# Exploring an antibody interface on a bacterial deaminase-reductase domain

The starting design was an antibody Fv modelled against a bacterial bifunctional deaminase-reductase C-terminal domain-containing protein. Its heavy chain (HC) made most of the contacts, with the light chain (LC) alongside. All structures and outcomes here come from computed predictions of the interface, not measurements.

Target: MQISAFIATSLDGFIARPDQSIDWLENATSDATEDYGYEAFVKDISSVVMGRKTFQRILTFPQWPFQHQRVIVLSQTMKAVPPSLKDSVQLFDGTPGQLVEILGAEGDTHVYVDGSRAIQSFIDENLLTDITLTTLPILIGDGVSLFGHLDRDVPLKHVSTKAFQNGFVQSHYLFSNCRL

Starting design: VH: EVQLVESGGGLVQPGGSLRLSCAASGFLFRSNFMNWVRQAPGKGLEWVGEILSKLLDYTTHYAESVKGRFTISRDDSKNSLYLQMNSLKTEDTAVYYCARHSFGLHPILIVPLKDDPWGQGTTVTVSS VL: DIVMTQTPLSLSVTPGQPASISCKSSQSLPEDGFIIVVNWVLQKPGQSPQRLIYENSKRSSGVPDRFSGSGSGTDFTLKISRVEAEDVGVYYCMQSYGKTTFGQGTKLEIK

Co-folded model of the target and the binder:
């Protein structure tokens, strides 16, 4: 089973400003003619895993983005999902390790972990297999860190890097210590 | 630069049909949601409908005033948006605009931020 | 459907003075620190509509910083700190949380 992140940061490692705004990303992509491989990535995803705050953010979107994937929300505090999403969204109050065991037993082959909190929790348990990271040519100085605080060094193996004409750099890394 | 160009307007009798086109350039059309908006003479803006991207199965939504008579479609290979209008009524007389949706669902490609003009519009007149 | 109600429907302003346009939604729009899908659109005389403000408070490209948007819940406001002659036209608020809907429009004139 493959468990992947696909995400963009500023060059200094933030996914958003402290107030959660992404104006720096919006400014950089408004005229883009390239999808940075997202359609190819998401095509093979069977399950999306995210935290409560990421789910609540996506609920404010005018359109539900995951028409073909099961969504699992990691939360010990949420009681229910909106009725319109009951068939596609599940709550889970256990650990990443417990979830991965269940998904593996159910035959999931490729899982997408979204949001910094969920990504960090999978890294902490050595359960993230790989990350596709798109780095923008901008420093924003402060914000929501993608990786946060780590208690240890986490070794990666580089797979590939592509530079785009607009200065975006996309790299694919494997997590060397992944238990899967 | 983002550009949207509508065409296909004209004079048509009540009960008739007309097909509008919108040519898009300057952005990744296939990843964007698109709108049709109209304005009757001397009136405000009225949303006609939308079509989503391929990732959302090209799902369409319509204003109640046009539902069942109008069909929105797109051809991502031609960067083109279409509005098929059937069973036209005199109250469908308007300038029709295509517009990029103000919100996108790509984790990296966020729309629309810089130059997001509406098109010039195409005039549809429904009269005997 | 979400109804957007603008006030005033007409506004006559002396050049250099501020202007404010209110827009109320028939139900609360999401505000939990996330994207608020409220836009402000200007239609100048004889022209196509143009977007001024997106995501409640962000200025579109080429829009002067005298334009600002704000609000949450059901109450949204467009402010012009100093009205200029080129600001004449009809201002629309719009939301795209549900099916897109527009306010009735506010006609701004120079006095």
């Amino acid at each position: 089973m493959q468990i992947s992140a696909f995400i963009a940061t500023s060059l200094d490692g933030f996914i958003a400003r402290p107030d959660q705004s992404i104006d720096w990303l919006e400014n950089a992509t408004s005229d883009a003619t390239e999808d940075y491989g997202y359609e190819a990535f998401v095509k093979d995803i069977s399950s999306v895993v995210m935290g409560r705050k990421t789910f609540q953010r996506i609920l404010t979107f005018p359109q539900w983005p995951f028409q073909h994937q099961r969504v699992i929300v990691l939360s010990q505090t949420m009681k229910a999902v909106p009725p319109s999403l009951k068939d596609s969204v599940q709550l889970f109050d256990g650990t990443p390790g417990q979830l991965v065991e269940i998904l593996g037993a159910e035959g999931d082959t490729h899982v997408y972990v979204d949001g910094s909190r969920a990504i960090q929790s999978f890294i902490d348990e050595n359960l993230l297999t790989d990350i596709t990271l798109t780095t923008l040519p901008i420093l924003i100085g402060d914000g929501v860190s993608l990786f946060g605080h780590l208690d240890r060094d986490v070794p990666l193996k580089h797979v590939s890097t592509k530079a785009f004409q607009n200065g975006f750099v996309q790299s694919h890394y494997l997590f060397s210590n992944c238990r899967l | 630069e983002v550009q949207l160009v509508e065409s296909g307007g004209g004079l048509v009798q009540p009960g008739g049909s007309l097909r509008l086109s919108c040519a898009a350039s300057g952005f990744l059309f296939r990843s964007n949601f698109m709108n049709w908006v109209r304005q009757a003479p001397g009136k405000g803006l009225e949303w006609v409908g939308e079509i989503l991207s391929k990732l959302l199965d090209y799902t369409t939504h319509y204003a109640e005033s046009v539902k069942g008579r109008f069909t929105i479609s797109r051809d991502d290979s031609k960067n083109s948006l279409y509005l098929q209008m059937n069973s036209l009524k005199t109250e469908d007389t308007a300038v029709y605009y295509c517009a990029r949706h103000s919100f996108g669902l790509h984790p990296i490609l966020i729309v629309p931020l810089k130059d997001d003009p509406w098109g010039q519009g195409t005039t549809v007149t429904v009269s005997s | 459907d979400i109804v957007m109600t603008q006030t005033p429907l007409s506004l006559s302003v002396t050049p250099g003075q501020p202007a404010s346009i209110s827009c109320k939604s028939s139900q609360s729009l999401p505000e939990d620190g996330f994207i608020i899908v409220v836009n402000w659109v200007l239609q100048k005389p004889g022209q196509s509509p143009q977007r001024l403000i997106y995501e409640n408070s962000k200025r579109s490209s080429g829009v002067p910083d005298r334009f600002s948007g704000s609000g949450s819940g059901t109450d949204f406001t467009l402010k012009i700190s100093r009205v200029e002659a080129e600001d004449v036209g009809v201002y629309y608020c719009m939301q795209s949380y549900g099916k897109t809907t527009f306010g009735q429009g506010t006609k701004l004139e120079i006095k």

Numbering is sequential along each chain. Antibody residues carry HC or LC, and unlabelled residues are the target's.

In CDR-H1, HC L28 lay along the A32 to D35 loop, and HC R30 paired with D35 and E39. CDR-H2 reached Y38, Q63 and H68, while the largely hydrophobic CDR-H3 extended to F6 and A8. The light chain met E26, R57, T60 and P62. Each mutant was made from the best design so far, called the working design.

## 1. HC L28, F103 and L113

The mutations were L to W at position 28, F to V at 103 and L to N at 113, all in HC. Predicted affinity fell.

HC W28 stayed against its loop but lost the backbone hydrogen bond to A32. HC V103 met T60 and F61 instead of F61 and P62, and HC N113 gave up a faint touch on S30. The pose shifted, and HC R30 lost D35.

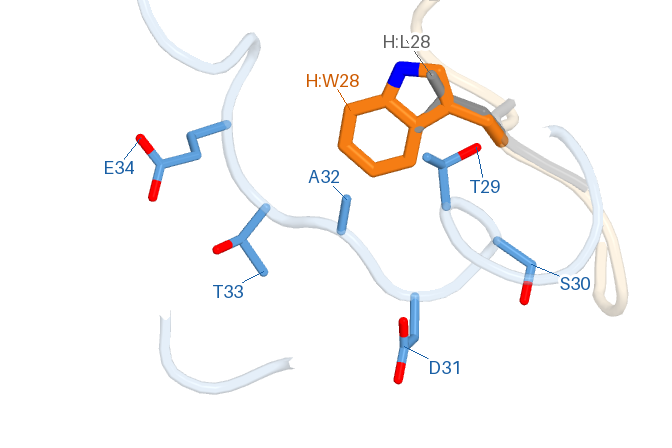
HC L to W at 28 beside target T29 to E34, with the old binder overlaid on the new pose (old side chain gray, new orange, target blue). Only one of the repeated predictions is pictured each time, with dashes for its possible hydrogen bonds; the description keeps to bonds found in a majority of the models.

## 2. HC D57 and L105, LC S96

This mutant combined D to L at HC position 57, L to H at HC 105 and S to W at LC 96. It was predicted to be severely damaging.

Previously, HC D57 hydrogen-bonded to H68, HC L105 rested on P65 and LC S96 grazed P62. The mutant could not be placed reliably, so the cause is unknown.

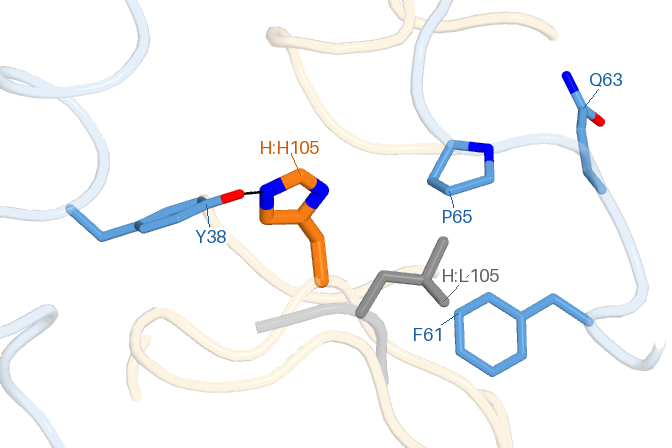
HC L to H at 105, with target Y38, F61, Q63 and P65.

## 3. HC R30 and P112, LC S96

With R to L at HC position 30, P to A at HC 112 and S to G at LC 96, the modelled interaction got weaker.

Leucine could not replace arginine's salt bridges to D35 and E39. That plausibly hurt, although HC K54 took over E39. The other two positions changed only marginal contacts, but HC L28 also lost its bond to A32.

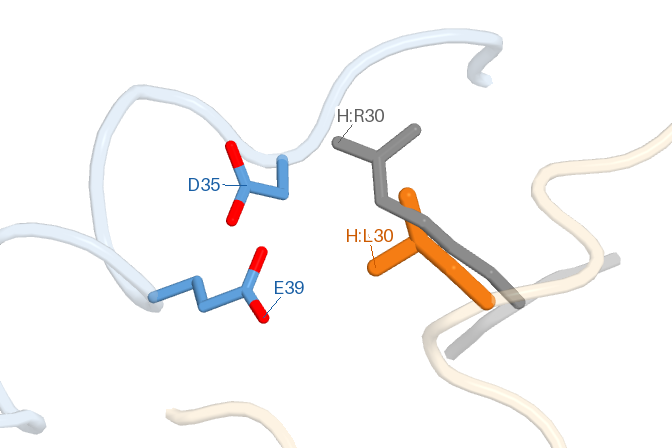
HC R to L at 30, with target D35 and E39.

## 4. HC L109

L to G at HC position 109, in CDR-H3, left predicted affinity about the same, and the working design stayed.

The leucine's packing on T29 and A32 disappeared. HC H106 moved from D35 to T29, perhaps compensating.

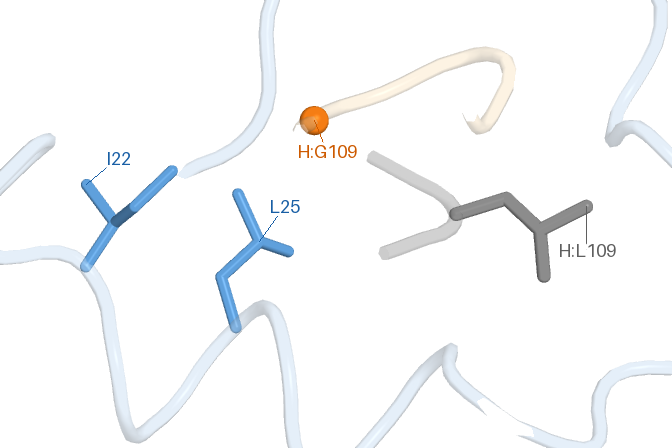
HC L to G at 109 near target I22 and L25, with the old binder overlaid on the new pose.

## 5. HC G26, L28 and F33

CDR-H1 received G to R at position 26, L to I at 28 and F to I at 33. The set was computed to be highly unfavorable.

The original residues had skimmed D31, lined the A32 loop and leaned on Q63, respectively. No dependable pose emerged to explain the drop.

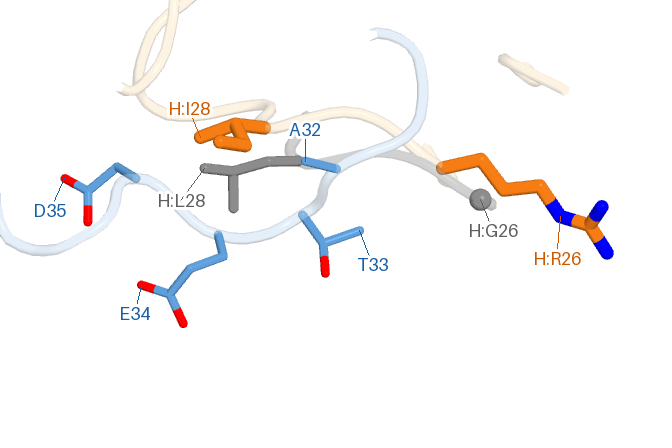
HC L to I at 28 and G to R at 26, with target A32 to D35.

## 6. HC H106, V111 and L113

CDR-H3 received H to F at position 106, V to P at 111 and L to G at 113. Predicted affinity rose, and this became the working design.

HC F106 still lay against D35 but lost histidine's hydrogen bond. HC P111 gained packing on helical E26, and HC G113 brushed S30 and D31. Neighboring residues lost contacts, so packing alone does not explain the gain. Rigid proline and flexible glycine may have favored a better loop shape.

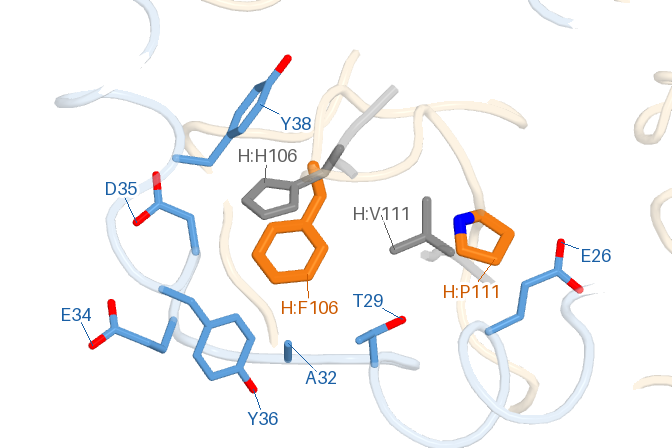
HC H to F at 106 and V to P at 111, with target residues including E26, D35 and Y38.

## 7. HC F106, LC P30 and Y97

Next came F to P at HC position 106, P to D at LC 30 and Y to N at LC 97. The modelled interaction got much weaker.

In a shifted pose, HC P106 met Y38 and F66 instead of D35. The polar light-chain replacements let go of T60 and P62, suggesting that the original rings fitted that surface better.

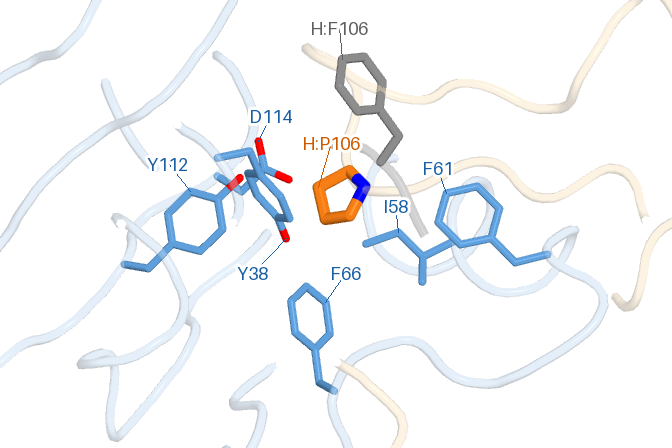
HC F to P at 106 near target Y38, F61 and F66, with the old binder overlaid on the new pose.

## 8. LC Y97

Y to R at LC position 97, in CDR-L3, was predicted to be advantageous and was carried forward.

Arginine kept the packing on P62 and added a hydrogen bond to its backbone, where the carbonyl suits a long donor side chain. The pose also shifted, bringing bonds from HC E50 to Q63 and HC R100 to S30, so some benefit may have been indirect.

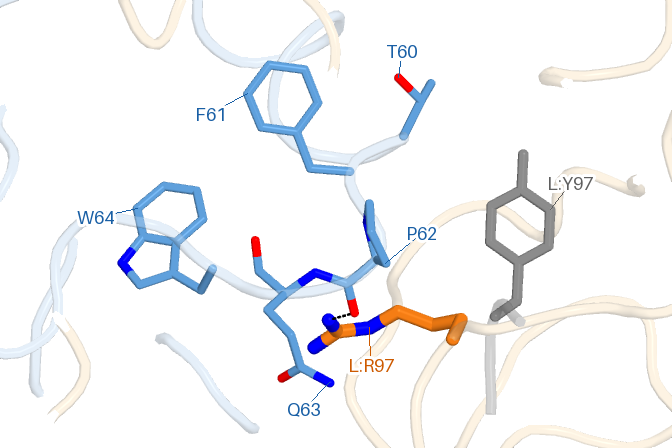
LC Y to R at 97, with target T60 to W64.

## 9. HC L52, LC I35 and K58

After L to F at HC position 52, I to L at LC 35 and K to P at LC 58, predicted affinity fell sharply.

HC F52 kept Q63, but LC L35 lost a backbone bond to L59 and packing on T60. LC P58 removed the E26 salt bridge, along with a close like-charge approach to R57. The losses probably outweighed that relief.

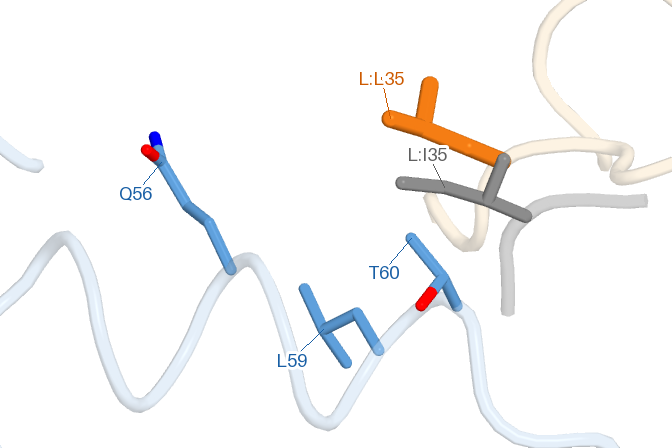
LC I to L at 35, with target Q56, L59 and T60.

## 10. HC L109 and P111, LC R97

This mutant carried L to A at HC position 109, P to V at HC 111 and R to Y at LC 97. It was computed to be unfavorable.

HC 109 had no stable contact either way. HC V111 traded I22 and E26 for T29, and LC Y97 lost the bond to P62, consistent with arginine's advantage in mutant 8.

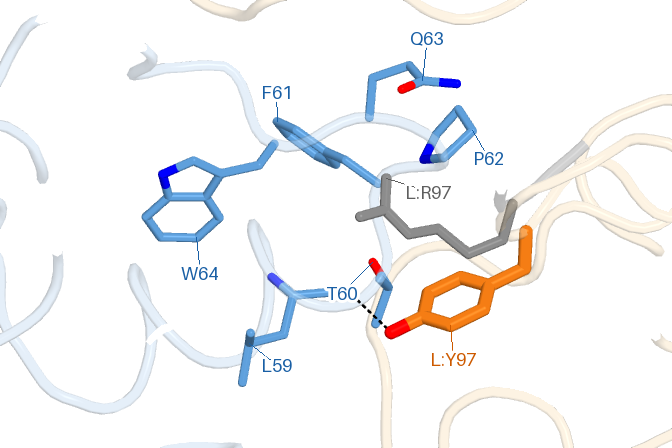
LC R to Y at 97, with target L59 to W64.

## 11. HC L55 and R100, LC D32

Together, L to T at HC position 55, R to Q at HC 100 and D to L at LC 32 were predicted to be very damaging.

HC L55 had covered Y38, E39 and V42 on a helix, whereas the smaller threonine reached only E39. HC Q100 lost the bond to the S30 backbone, and LC L32 exchanged a hydrogen bond to S84 for packing on A80. Any of these could have contributed.

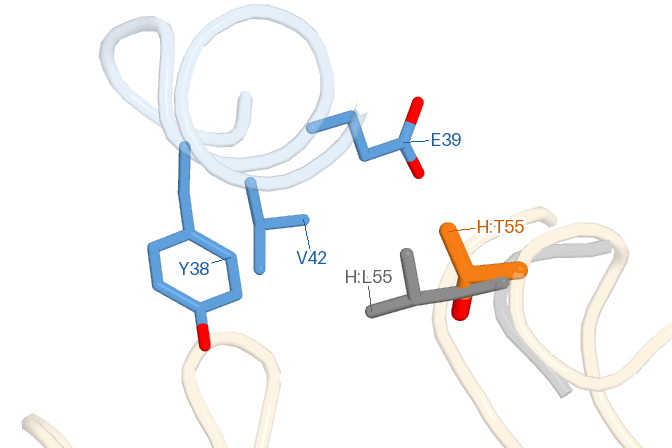
HC L to T at 55, with target Y38, E39 and V42.

## 12. HC L28, L52 and L109

Three HC leucines became charged: L to K at positions 28 and 52, and L to E at 109. The modelled interaction got far weaker.

HC L28 had lined T33 to D35 and HC L52 had touched Q63, while HC L109 lacked a steady partner. Lysine may suit such packing sites poorly, even near acids, but the pose was too uncertain to tell.

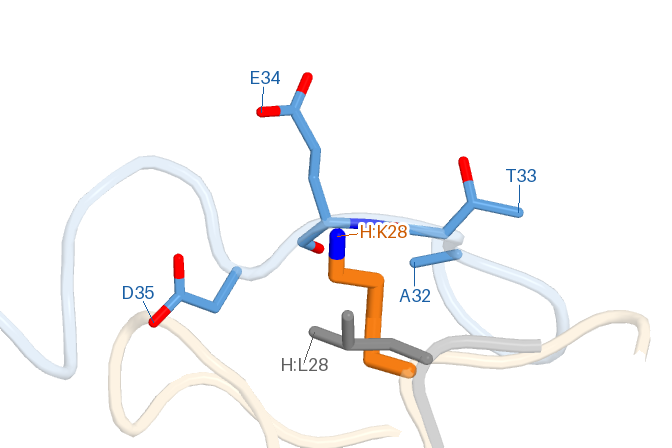
HC L to K at 28 beside target A32 to D35, with the mutant overlaid on the earlier pose.

## 13. HC L105

L to P at HC position 105 was predicted to be tolerated, with no clear change, and was not kept.

This CDR-H3 leucine had by now settled against D35 and Y36. Proline lay on the Y38 and F66 rings instead, apparently an even trade.

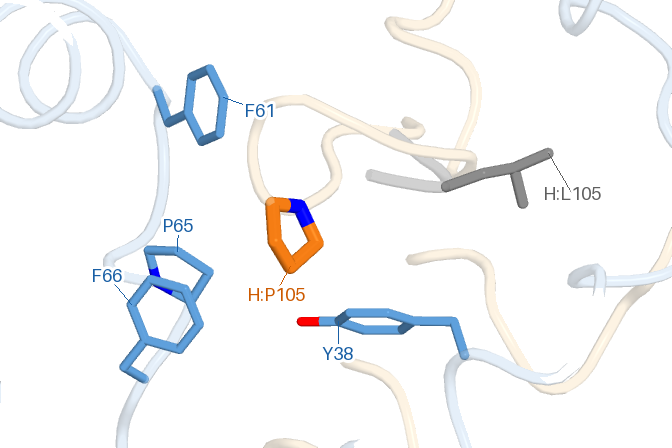
HC L to P at 105 near target Y38, F61, P65 and F66, with the old binder overlaid on the new pose.

## 14. HC F33, L105 and I108

The HC mutations F to A at position 33, L to P at 105 and I to N at 108 were computed to be favorable. All three joined the working design.

HC A33 gave up Q63, and HC P105 only grazed Y38. HC I108 had pressed against charged D114, whereas asparagine hydrogen-bonded to the backbone of strand residue A8 and contacted L25. That polar match is a plausible explanation, but it was never tested alone.

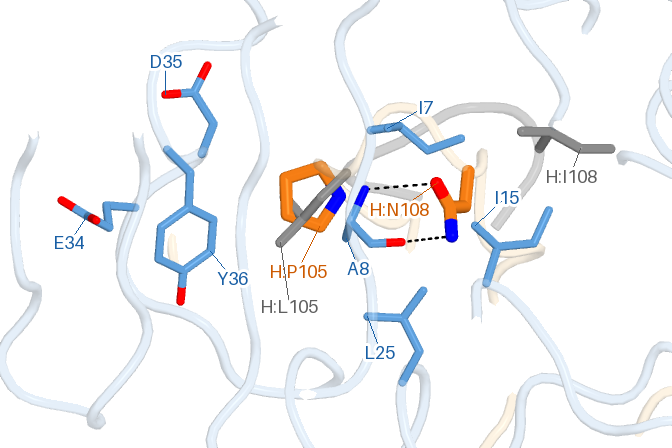
HC I to N at 108 and L to P at 105, with target residues including A8, L25 and Y36.

## 15. HC F103

With F to G at HC position 103, predicted affinity fell.

The ring had rested on Q63 and P65, and glycine held neither. HC N108 also lost A8 and L25, and HC R100 lost its salt bridge to D31, suggesting that the ring helped seat the rest of CDR-H3.

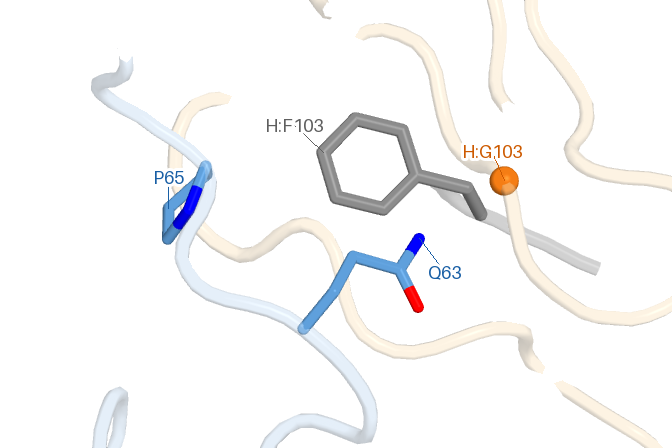
HC F to G at 103, with target Q63 and P65.

## 16. HC D57, LC G33 and R97

The mutations were D to K at HC position 57, G to W at LC 33 and R to F at LC 97. They were computed to be strongly unfavorable.

HC D57 had bonded to H68, while both light-chain residues made only glancing contacts by this stage. Charge reversal or added bulk might be responsible, but no trustworthy pose was available to check.

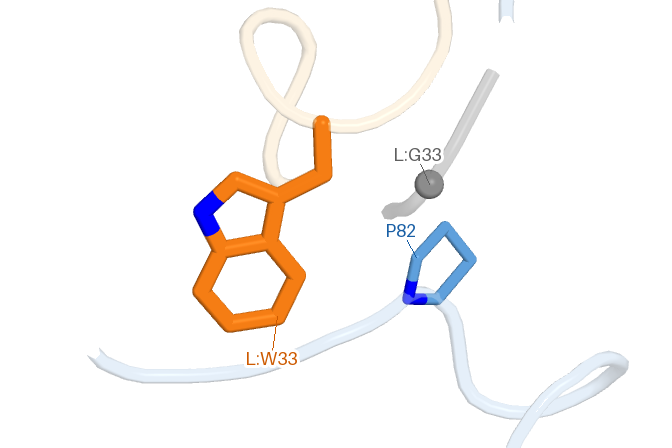
LC G to W at 33 near target P82, with the mutant overlaid on the earlier pose.

## 17. HC L56, D57 and I110

With L to T at position 56, D to L at 57 and I to Y at 110, all in HC, the modelled interaction got weaker.

HC T56 kept Q67 but lost P65. HC L57 touched Q67 and H68 without aspartate's hydrogen bond. HC Y110 lost isoleucine's packing on L25 and T29, perhaps because the larger ring fitted poorly.

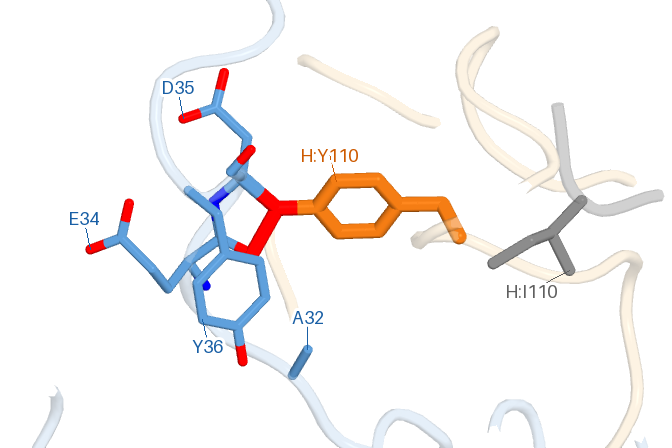
HC I to Y at 110 near target A32, E34, D35 and Y36, with the old binder overlaid on the new pose.

## The final design

Mutant 14 was the best overall, with a confidently modelled interface and predicted affinity far above the start. Its changed residues were HC A33, P105, F106, N108, P111 and G113, plus LC R97.

Final design: VH: EVQLVESGGGLVQPGGSLRLSCAASGFLFRSNAMNWVRQAPGKGLEWVGEILSKLLDYTTHYAESVKGRFTISRDDSKNSLYLQMNSLKTEDTAVYYCARHSFGPFPNLIPPGKDDPWGQGTTVTVSS VL: DIVMTQTPLSLSVTPGQPASISCKSSQSLPEDGFIIVVNWVLQKPGQSPQRLIYENSKRSSGVPDRFSGSGSGTDFTLKISRVEAEDVGVYYCMQSRGKTTFGQGTKLEIK

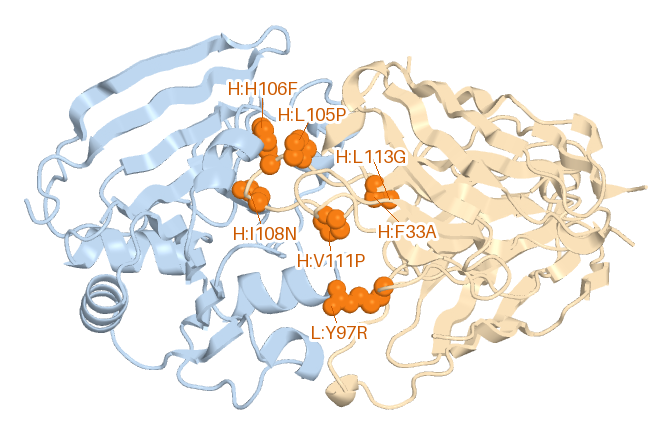
The final complex, with the target pale blue, the antibody pale orange and the changed side chains as orange spheres.

## What this target wants

The clearest evidence, from single mutations, concerns the P62 to P65 loop. There the predictions favor phenylalanine over glycine at HC 103, and arginine over tyrosine at LC 97, although the arginine's hydrogen bond did not persist.

Grouped mutations give more tentative guidance. They favor aliphatic packing from HC L28 on T33 to D35, HC L55 on the Y38 helix, HC I110 on L25 and T29, and LC I35 on L59 and T60. They also favor positive partners for the target's acids: HC R30 for E39, HC R100 for D31 and LC K58 for E26. Hydrogen-bonding side chains appear to suit HC 57, facing H68, and HC 108, facing the A8 backbone. HC F106, P111 and G113 are supported as a set.

HC 105 and 109 each tolerated a substitution when tested alone. Elsewhere, the predictions favor avoiding changes that strip the HC 103 ring, remove salt bridges, or put polar or charged side chains in place of the packing leucines of CDR-H1 and CDR-H2.